# An antibody Fv against a DsrE/DsrF-like protein

The target is a DsrE/DsrF-like family protein from Bacillota.

Target sequence: MKVIYHIDETDRWPLVLGNVKNMNAYYKEAKENCMIEVLANSAAVEGYALSSPEHETAMKTLSEEGIRFAACGNALKGTGLTKADIFDFVTVVPAGVVELAERQAEGYAYIRP

Starting Fv, with VH and VL each numbered sequentially: VH: EVQLVESGGGLVQPGKSLKLSCEASGFTFSYYSMHWVRQAPGRGLESVAYINKSGSTIKYADAVKGRFTVSRDNAKNLLFLQMNILKSEDTAMYYCARMSADDAYWGQGTMVTVSS VL: DIQMTQSPSSLPASLGDRVTINCQASQDLNQVLNWYQQKPGKAPKLLIYYLNDLEDGVPSRFSGSGSGRDSSFTISSLESEDIGSYYCQQALSPPYTFGPGTKLEIK

Structure prediction before any mutation:
Amino acid sequence: MKVIYHIDETDRWPLVLGNVKNMNAYYKEAKENCMIEVLANSAAVEGYALSSPEHETAMKTLSEEGIRFAACGNALKGTGLTKADIFDFVTVVPAGVVELAERQAEGYAYIRP
Amino acid sequence: EVQLVESGGGLVQPGKSLKLSCEASGFTFSYYSMHWVRQAPGRGLESVAYINKSGSTIKYADAVKGRFTVSRDNAKNLLFLQMNILKSEDTAMYYCARMSADDAYWGQGTMVTVSS
Amino acid sequence: DIQMTQSPSSLPASLGDRVTINCQASQDLNQVLNWYQQKPGKAPKLLIYYLNDLEDGVPSRFSGSGSGRDSSFTISSLESEDIGSYYCQQALSPPYTFGPGTKLEIK
Repeated sequence: MKVIYHIDETDRWPLVLGNVKNMNAYYKEAKENCMIEVLANSAAVEGYALSSPEHETAMKTLSEEGIRFAACGNALKGTGLTKADIFDFVTVVPAGVVELAERQAEGYAYIRP
Repeated sequence: EVQLVESGGGLVQPGKSLKLSCEASGFTFSYYSMHWVRQAPGRGLESVAYINKSGSTIKYADAVKGRFTVSRDNAKNLLFLQMNILKSEDTAMYYCARMSADDAYWGQGTMVTVSS
Repeated sequence: DIQMTQSPSSLPASLGDRVTINCQASQDLNQVLNWYQQKPGKAPKLLIYYLNDLEDGVPSRFSGSGSGRDSSFTISSLESEDIGSYYCQQALSPPYTFGPGTKLEIK
């Protein structure tokens, strides 16, 4: 199973992380492989900032379990953030919409909670 | 290491006002959303107010809307609760809390008694 | 505001018992639910977050489970130090509302 989650509003982080945790636990209990990515664009990239550590522990735990966290590079620019300003486990992609489209072309299911 | 210290509680008559303060230390205060939670004697926990890290988003419990105002001073590491038009049902221990979906730190509370 | 209910309100139990506390929300929480313990005269302590993750230092006899609007908290084998009140809390949308609490007492 391959899934890409999309978040574009900062207030949605608890919901998205809860959903990711649920899906990860489901496939681990079922002993099935599941590739999960979370792509943030727009204002939601601020949830990856070192100055917004409220979700860092949850994200880091999920990252250590194989969840990929990705940030839209254009959105980081628009919010005044650089790679140095965000958690070190977050991958920067050039354009969020391209990442969403390419993962779906690779057979990822798309979820926007 | 994380410390939250509430102050400003006391005895107050119905209809009067009181302002609570919370001093934060041991963490970067401006990075965290903050909460006020209260507990009436012998009763359960009740959320009162939420304020995000910048102060741009504020939420209140229905029971206090229009009467209470939460604010913060990030330069001084202070959280405030202005309580107006106090009622006997506002009698409670008031806690300052740093709460998220995955961690929580609480002060020791400050007691507010609303009685004639 | 998301409404939270909790049962039972009072739970007498013997040492070594398995105890379960139930919590219900007015809407689906998508696992964004916490459990707190409060001992008399103390501030509340977070035990479980995201439905079933234990906070650091919390004994493994504590667990959480549930789906949709319904969740439960379990102590697999009750110990004397577990006396206190237990609260579920939704942490999906501020203000983070609490259940009314369950007072756990050793018989």

Every structure and every statement about binding here comes from computation, not from measurement.

## VL near the target's Lys21

Trial 1. How does VL p.Asp53Gln, in CDR-L2, compare with the starting design?

Prediction: It underperforms in silico by a wide margin. Asp53 forms a salt bridge with the target's Lys21, whereas the Gln variant yields no reliable model of the complex. Neutral Gln may give up the charge pairing without offering enough in return. Asp53 stays.

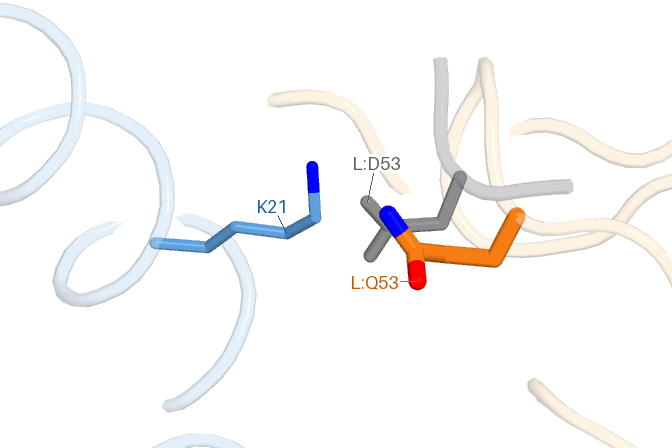
VL p.Asp53Gln beside the target's Lys21, with the old side chain gray, the new one orange and target residues blue. These views use one predicted model apiece and draw its polar contacts as dashes; the text follows the consensus of the predictions, so the two can differ.

Trial 2. What does VL p.Gln31Met do in CDR-L1?

Prediction: The design is predicted to bind more tightly. Gln31 rests against the target's Asn22; Met keeps that contact and also reaches Lys21. Its flexible, nonpolar side chain plausibly suits the hydrocarbon stem of that lysine. Met31 becomes part of the best design so far.

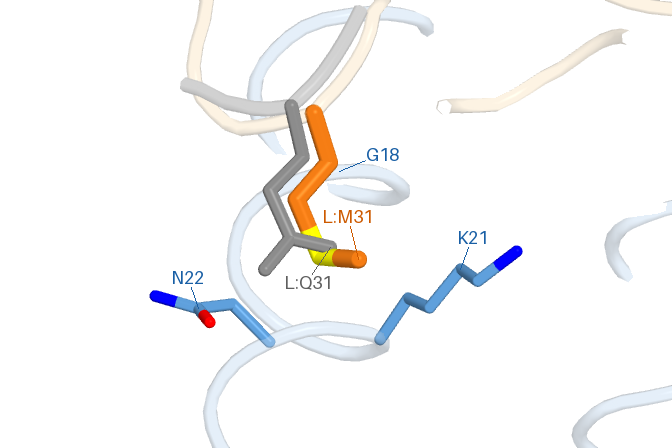
VL p.Gln31Met with the target's Gly18, Lys21 and Asn22.

## VH along the target's Ser51 to Glu54

Trial 3. What follows from VH p.Tyr31Lys in CDR-H1?

Prediction: Predicted affinity decreases sharply. Tyr31 lies against the target's Ser51 and Pro53, where a loop runs into a helix. With Lys, the complex cannot be modelled with confidence. Aromatic rings often stack well against proline, which a charged, flexible chain probably cannot match. Tyr31 is retained.

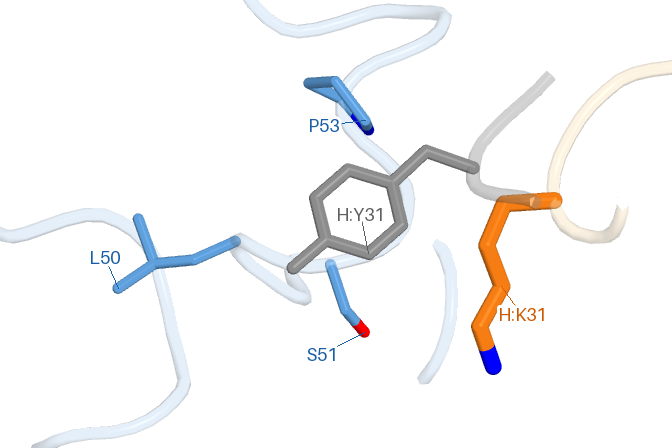
VH p.Tyr31Lys with the target's Leu50, Ser51 and Pro53.

Trial 4. How does the design respond to VH p.Ser100Lys in CDR-H3?

Prediction: This is a predicted loss. Ser100 touches the target's Glu54 and hydrogen-bonds to its backbone. Lys still touches Glu54, but loses the hydrogen bond and forms no salt bridge despite its opposite charge. A short side chain seems to fit better, and Ser100 remains.

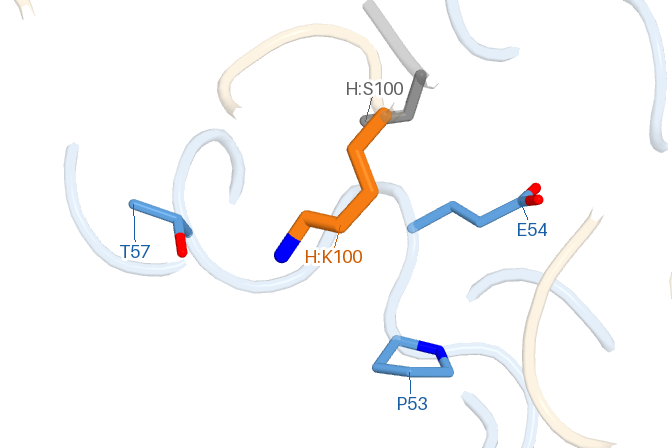
VH p.Ser100Lys with the target's Pro53, Glu54 and Thr57.

Trial 5. What happens with VH p.Tyr31Leu?

Prediction: The variant is predicted to bind much more weakly. Where Tyr meets the target's Ser51 and Pro53, Leu leaves no dependable binding arrangement to inspect. Since Leu is uncharged, the charge of Lys is unlikely to be the whole problem at this position; the broad, flat ring may be what counts. Tyr31 stays.

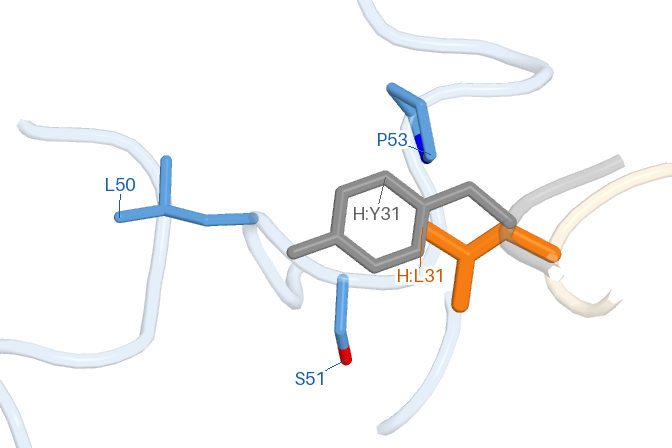
VH p.Tyr31Leu with the target's Leu50, Ser51 and Pro53.

## VL across the target's helices

Trial 6. What is the effect of VL p.Asp53Ser?

Prediction: A large predicted loss results. The salt bridge to the target's Lys21 becomes an ordinary hydrogen bond, and VL Tyr50 loses contact with the target's Ala58. Like Gln, Ser apparently supplies neither a charge nor enough nonpolar surface to make up for its absence. The edit is dropped.

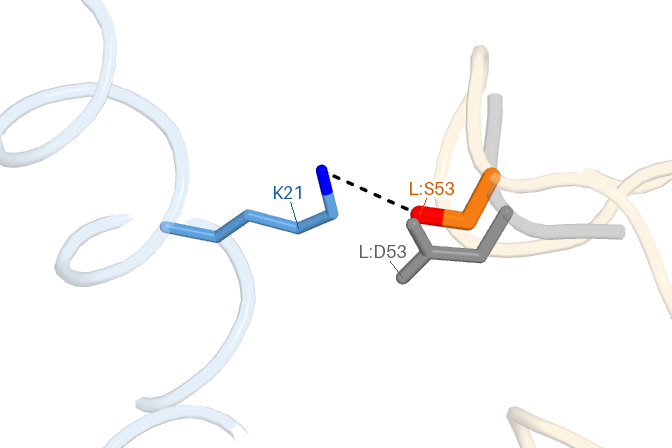
VL p.Asp53Ser beside the target's Lys21.

Trial 7. How does VL p.Val32Thr fare in CDR-L1?

Prediction: It strongly underperforms in silico. Val32 sits against the target's Pro14, while the Thr variant cannot be placed on the target with any certainty. Thr has nearly the same shape but exchanges a methyl for a hydroxyl, suggesting that this spot needs a nonpolar group. Val32 is kept.

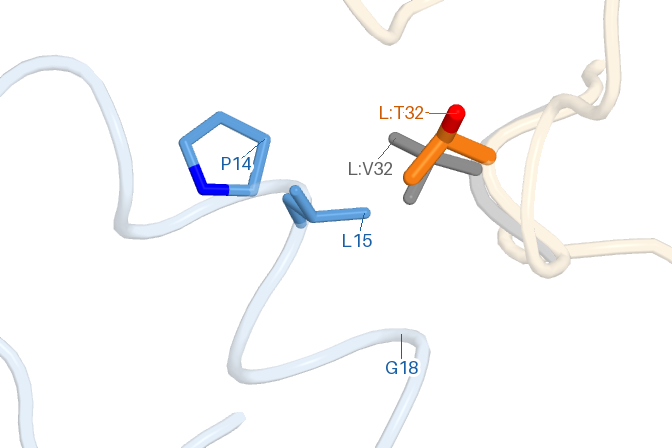
VL p.Val32Thr with the target's Pro14, Leu15 and Gly18.

Trial 8. What comes of VL p.Leu92Val in CDR-L3?

Prediction: Predicted affinity decreases greatly. Leu92 makes a hydrophobic contact with the target's Leu15, and no trustworthy complex emerges with Val. Though also nonpolar, Val is shorter and branches closer to the backbone, so it may fail to reach its partner. Leu92 remains.

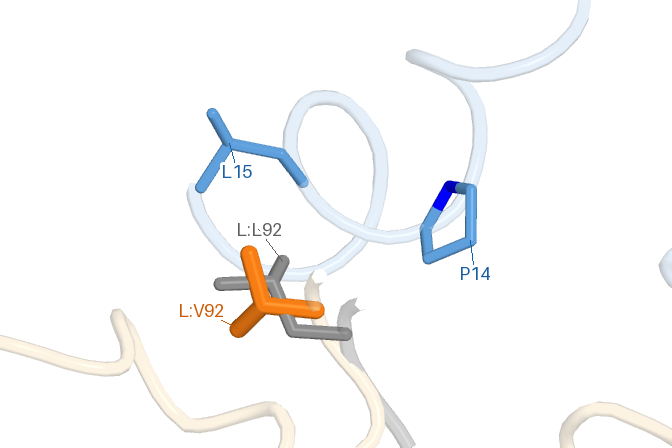
VL p.Leu92Val with the target's Pro14 and Leu15.

Trial 9. What does VL p.Asp53Trp do?

Prediction: The design is predicted to bind far more tightly. The salt bridge disappears, but Trp lies against the target's Lys21 and extends to Ala58, Thr61 and Leu62 on another helix. Covering this largely nonpolar patch appears to be worth more than the charge pair, which Gln and Ser give up without such compensation. Trp53 joins Met31 in the best design so far.

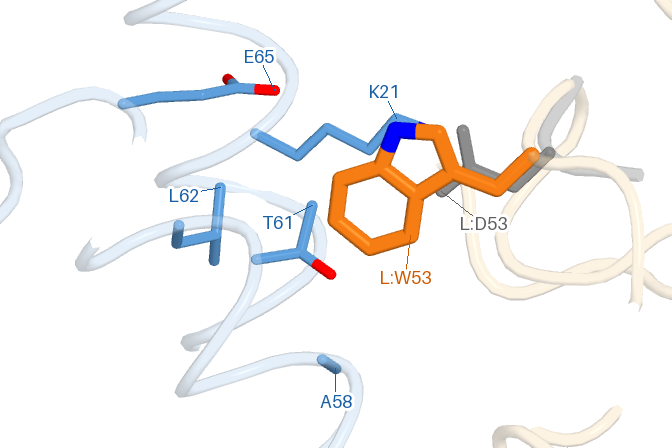
VL p.Asp53Trp with the target's Lys21, Ala58, Thr61, Leu62 and Glu65.

## VH along the target's Ser51 to Ala58

Trial 10. With VL Trp53 in place, how does VH p.Tyr31Lys perform?

Prediction: It is again a large predicted loss. Lys touches the target's Ser51 and Pro53, just as Tyr does, but VH Lys53 loses its hydrogen bond to the Ser51 backbone. Touching the same residues need not mean fitting them equally well, and the ring may also steady neighboring contacts. Tyr31 is retained.

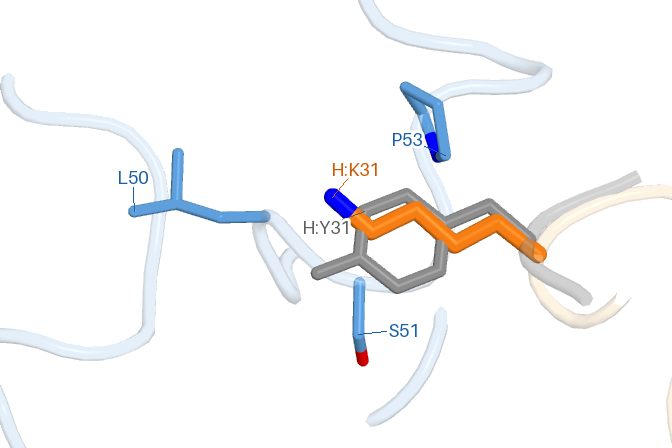
VH p.Tyr31Lys with the target's Leu50, Ser51 and Pro53.

Trial 11. How does VH p.Ala101Leu in CDR-H3 affect the design?

Prediction: The variant is predicted to bind more weakly. Ala101 has no consistent contact with the target. Leu reaches the target's His55, but neighboring VH Asp102 loses its hydrogen bond to the backbone of the target's Ala58. The extra bulk may shift the loop, costing more than the new contact provides. Ala101 stays.

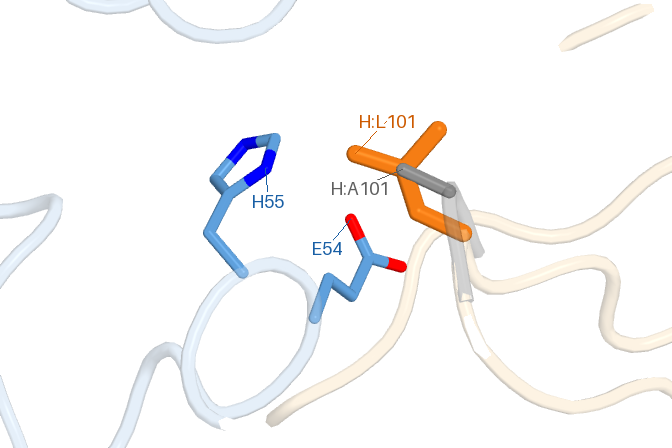
VH p.Ala101Leu with the target's Glu54 and His55.

Trial 12. What is the result of VH p.Asp102Glu?

Prediction: Predicted affinity increases. Asp102 hydrogen-bonds to the backbone of the target's Ala58. Glu bonds to the backbone of Glu56, Thr57 and Ala58 and to the Thr57 side chain, while lying along Glu54, His55 and Thr57. Framework residue VL Tyr49 also gains contact with Thr57.

The extra methylene probably brings the carboxylate within reach of backbone NH groups near the start of this helix, a favorable place for negative charge. Glu102 is carried forward.

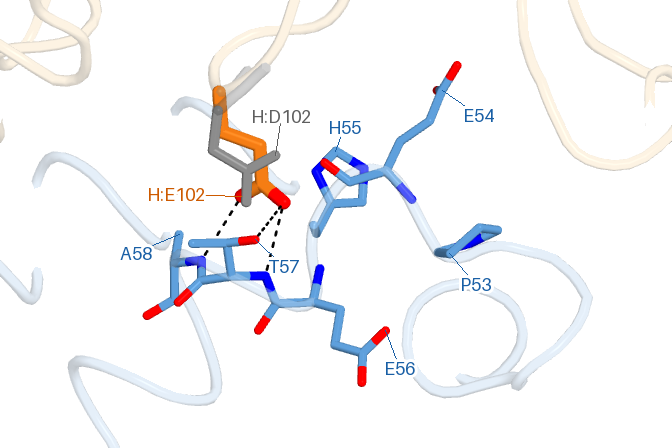
VH p.Asp102Glu with the target's Pro53 through Ala58.

Trial 13. What happens with VH p.Glu102Leu?

Prediction: It underperforms heavily in silico. Leu still touches the target's Glu54, His55 and Thr57 but makes none of Glu's hydrogen bonds. VH Ser100 loses contact with Glu54 and VL Tyr49 with Thr57, although VL Leu92 gains the target's Pro14. This points to the carboxylate's bonding as the main contribution, so Glu102 remains.

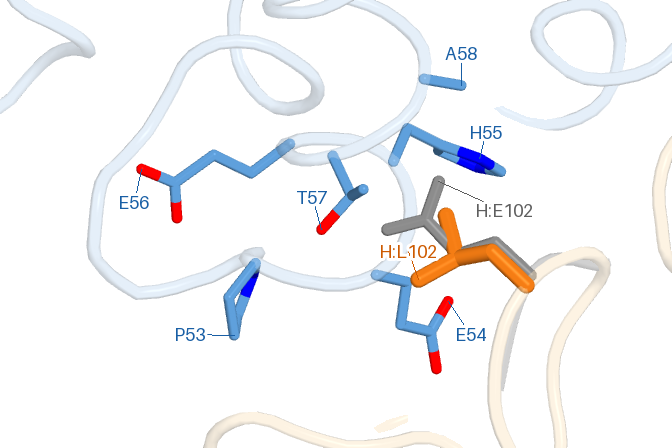
VH p.Glu102Leu with the target's Pro53 through Ala58.

Trial 14. How does VH p.Tyr31Lys behave alongside VH Glu102?

Prediction: Predicted affinity decreases. Lys keeps the target's Ser51 and trades Pro53 for Ser52, to which it hydrogen-bonds through its own backbone. VH Ala101 gains contact with the target's Pro14. However, VH Ser33 loses its hydrogen bonds to the target's Glu54, and VH Lys53 its bond to the Ser51 backbone. Tyr31 again seems to support the polar contacts around it, and it stays.

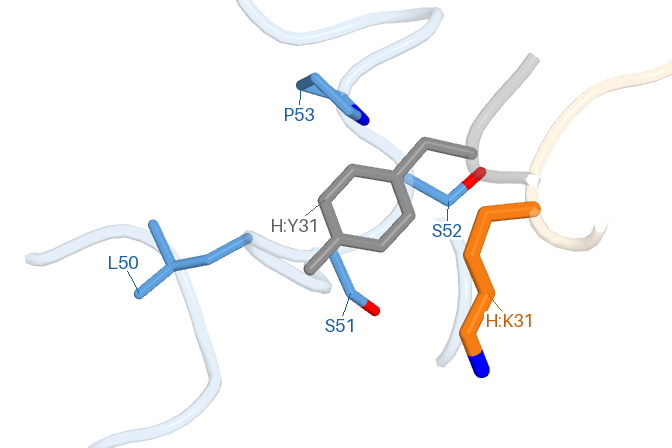
VH p.Tyr31Lys with the target's Leu50, Ser51, Ser52 and Pro53.

Trial 15. What does VH p.Lys53Arg do in CDR-H2?

Prediction: Predicted affinity is essentially unchanged. Both residues hydrogen-bond to the backbone of the target's Ser51. Lys also bonds to Ser52, which Arg simply touches. Either long, positive side chain seems able to serve this loop, and the best design so far keeps Lys53.

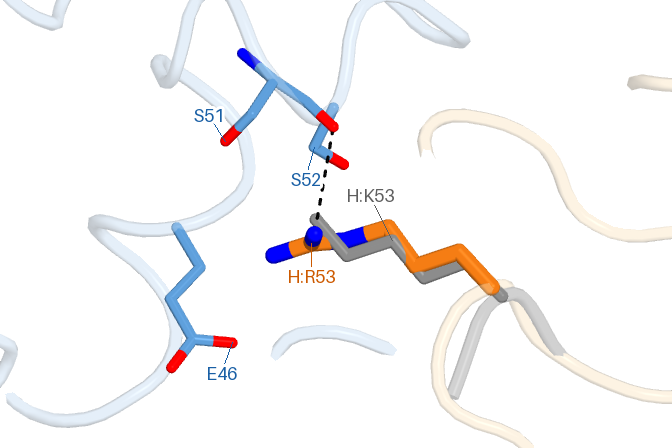
VH p.Lys53Arg with the target's Glu46, Ser51 and Ser52.

## CDR-L2 and CDR-H1

Trial 16. How does VL p.Trp53Tyr compare with the best design so far?

Prediction: It is predicted to bind more weakly. Tyr preserves the contacts with the target's Lys21 and Thr61 but not those with Ala58 and Leu62. Its single ring apparently covers too little of the patch that Trp's fused rings span. Trp53 is kept.

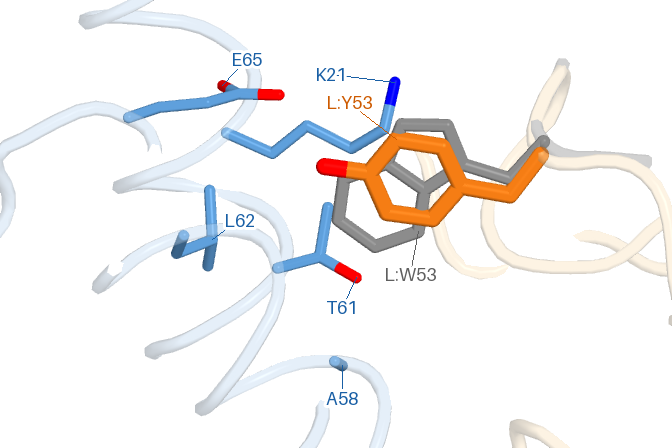
VL p.Trp53Tyr with the target's Lys21, Ala58, Thr61, Leu62 and Glu65.

Trial 17. What follows from VH p.Tyr32Asp in CDR-H1?

Prediction: The outcome is a large predicted loss. Tyr32 rests against the target's Pro53 and Glu54, whereas Asp only grazes Pro53, and VH Ser33 loses its hydrogen bonds to Glu54. Both the missing ring and a negative charge near Glu54 could contribute; this trial cannot separate them. Tyr32 remains.

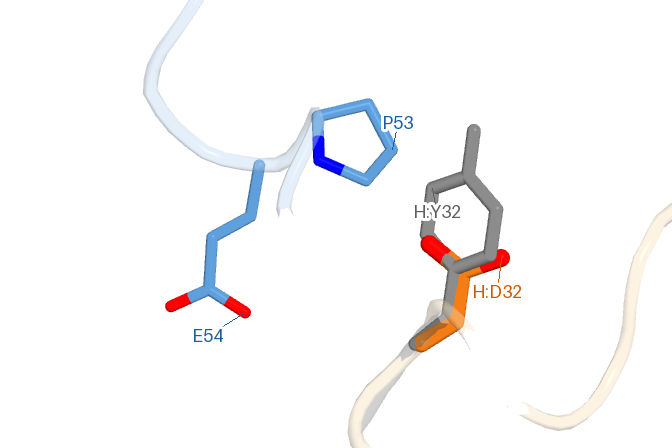
VH p.Tyr32Asp with the target's Pro53 and Glu54.

Trial 18. What is the effect of VL p.Asn52Asp in CDR-L2?

Prediction: The variant performs about equally in silico. Asn52's hydrogen bond with the target's Lys21 becomes a salt bridge. The contacts do not explain why this brings no benefit, though the cost of stripping water from a charged group can offset such a pairing. Asn52 stays.

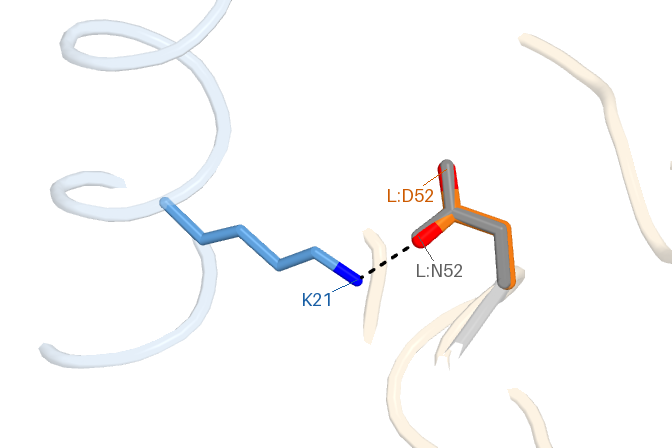
VL p.Asn52Asp beside the target's Lys21.

## The whole interface

The best design overall carries VL p.Gln31Met, VL p.Asp53Trp and VH p.Asp102Glu. It is predicted to bind far more tightly than the starting design, and its interface is modelled with confidence.

Final sequence: VH: EVQLVESGGGLVQPGKSLKLSCEASGFTFSYYSMHWVRQAPGRGLESVAYINKSGSTIKYADAVKGRFTVSRDNAKNLLFLQMNILKSEDTAMYYCARMSAEDAYWGQGTMVTVSS VL: DIQMTQSPSSLPASLGDRVTINCQASQDLNMVLNWYQQKPGKAPKLLIYYLNWLEDGVPSRFSGSGSGRDSSFTISSLESEDIGSYYCQQALSPPYTFGPGTKLEIK

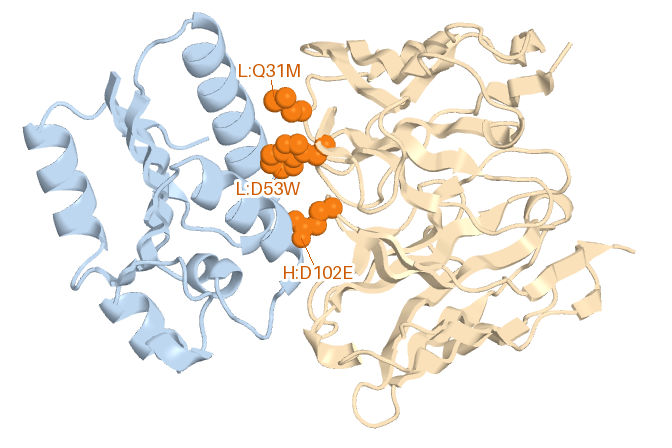
The whole final complex, with the target pale blue, the binder pale orange and the side chains that differ from the start as orange spheres.

## What this target wants from a binder

In VL, the predictions favor nonpolar coverage of the target's helices. Position 53 does best with Trp, spanning the target's Lys21, Ala58, Thr61 and Leu62; Tyr covers less, and neutral polar Gln and Ser fall well below even the original Asp. Met suits VL position 31, beside the target's Lys21 and Asn22. VL Val32 and Leu92, against the target's Pro14 and Leu15, appear sensitive even to small changes in polarity or length. VL Tyr50 also lies across this surface but is untested.

In VH, the predictions favor Glu at position 102, hydrogen-bonding to the target's backbone from Glu56 to Ala58, and Tyr at positions 31 and 32, around the target's Pro53. Small residues are preferred at VH positions 100 and 101. There is some freedom at VH position 53, which accepts Lys or Arg, and at VL position 52, which accepts Asn or Asp.

The predictions argue against replacing the CDR-H1 rings with Lys, Leu or Asp where these are tried, adding bulk just before VH Glu102, or removing its carboxylate. They also caution against counting on charge pairing alone: a new salt bridge to the target's Lys21 leaves predicted affinity about the same, while trading the original one for a broad aromatic contact brings a large predicted gain.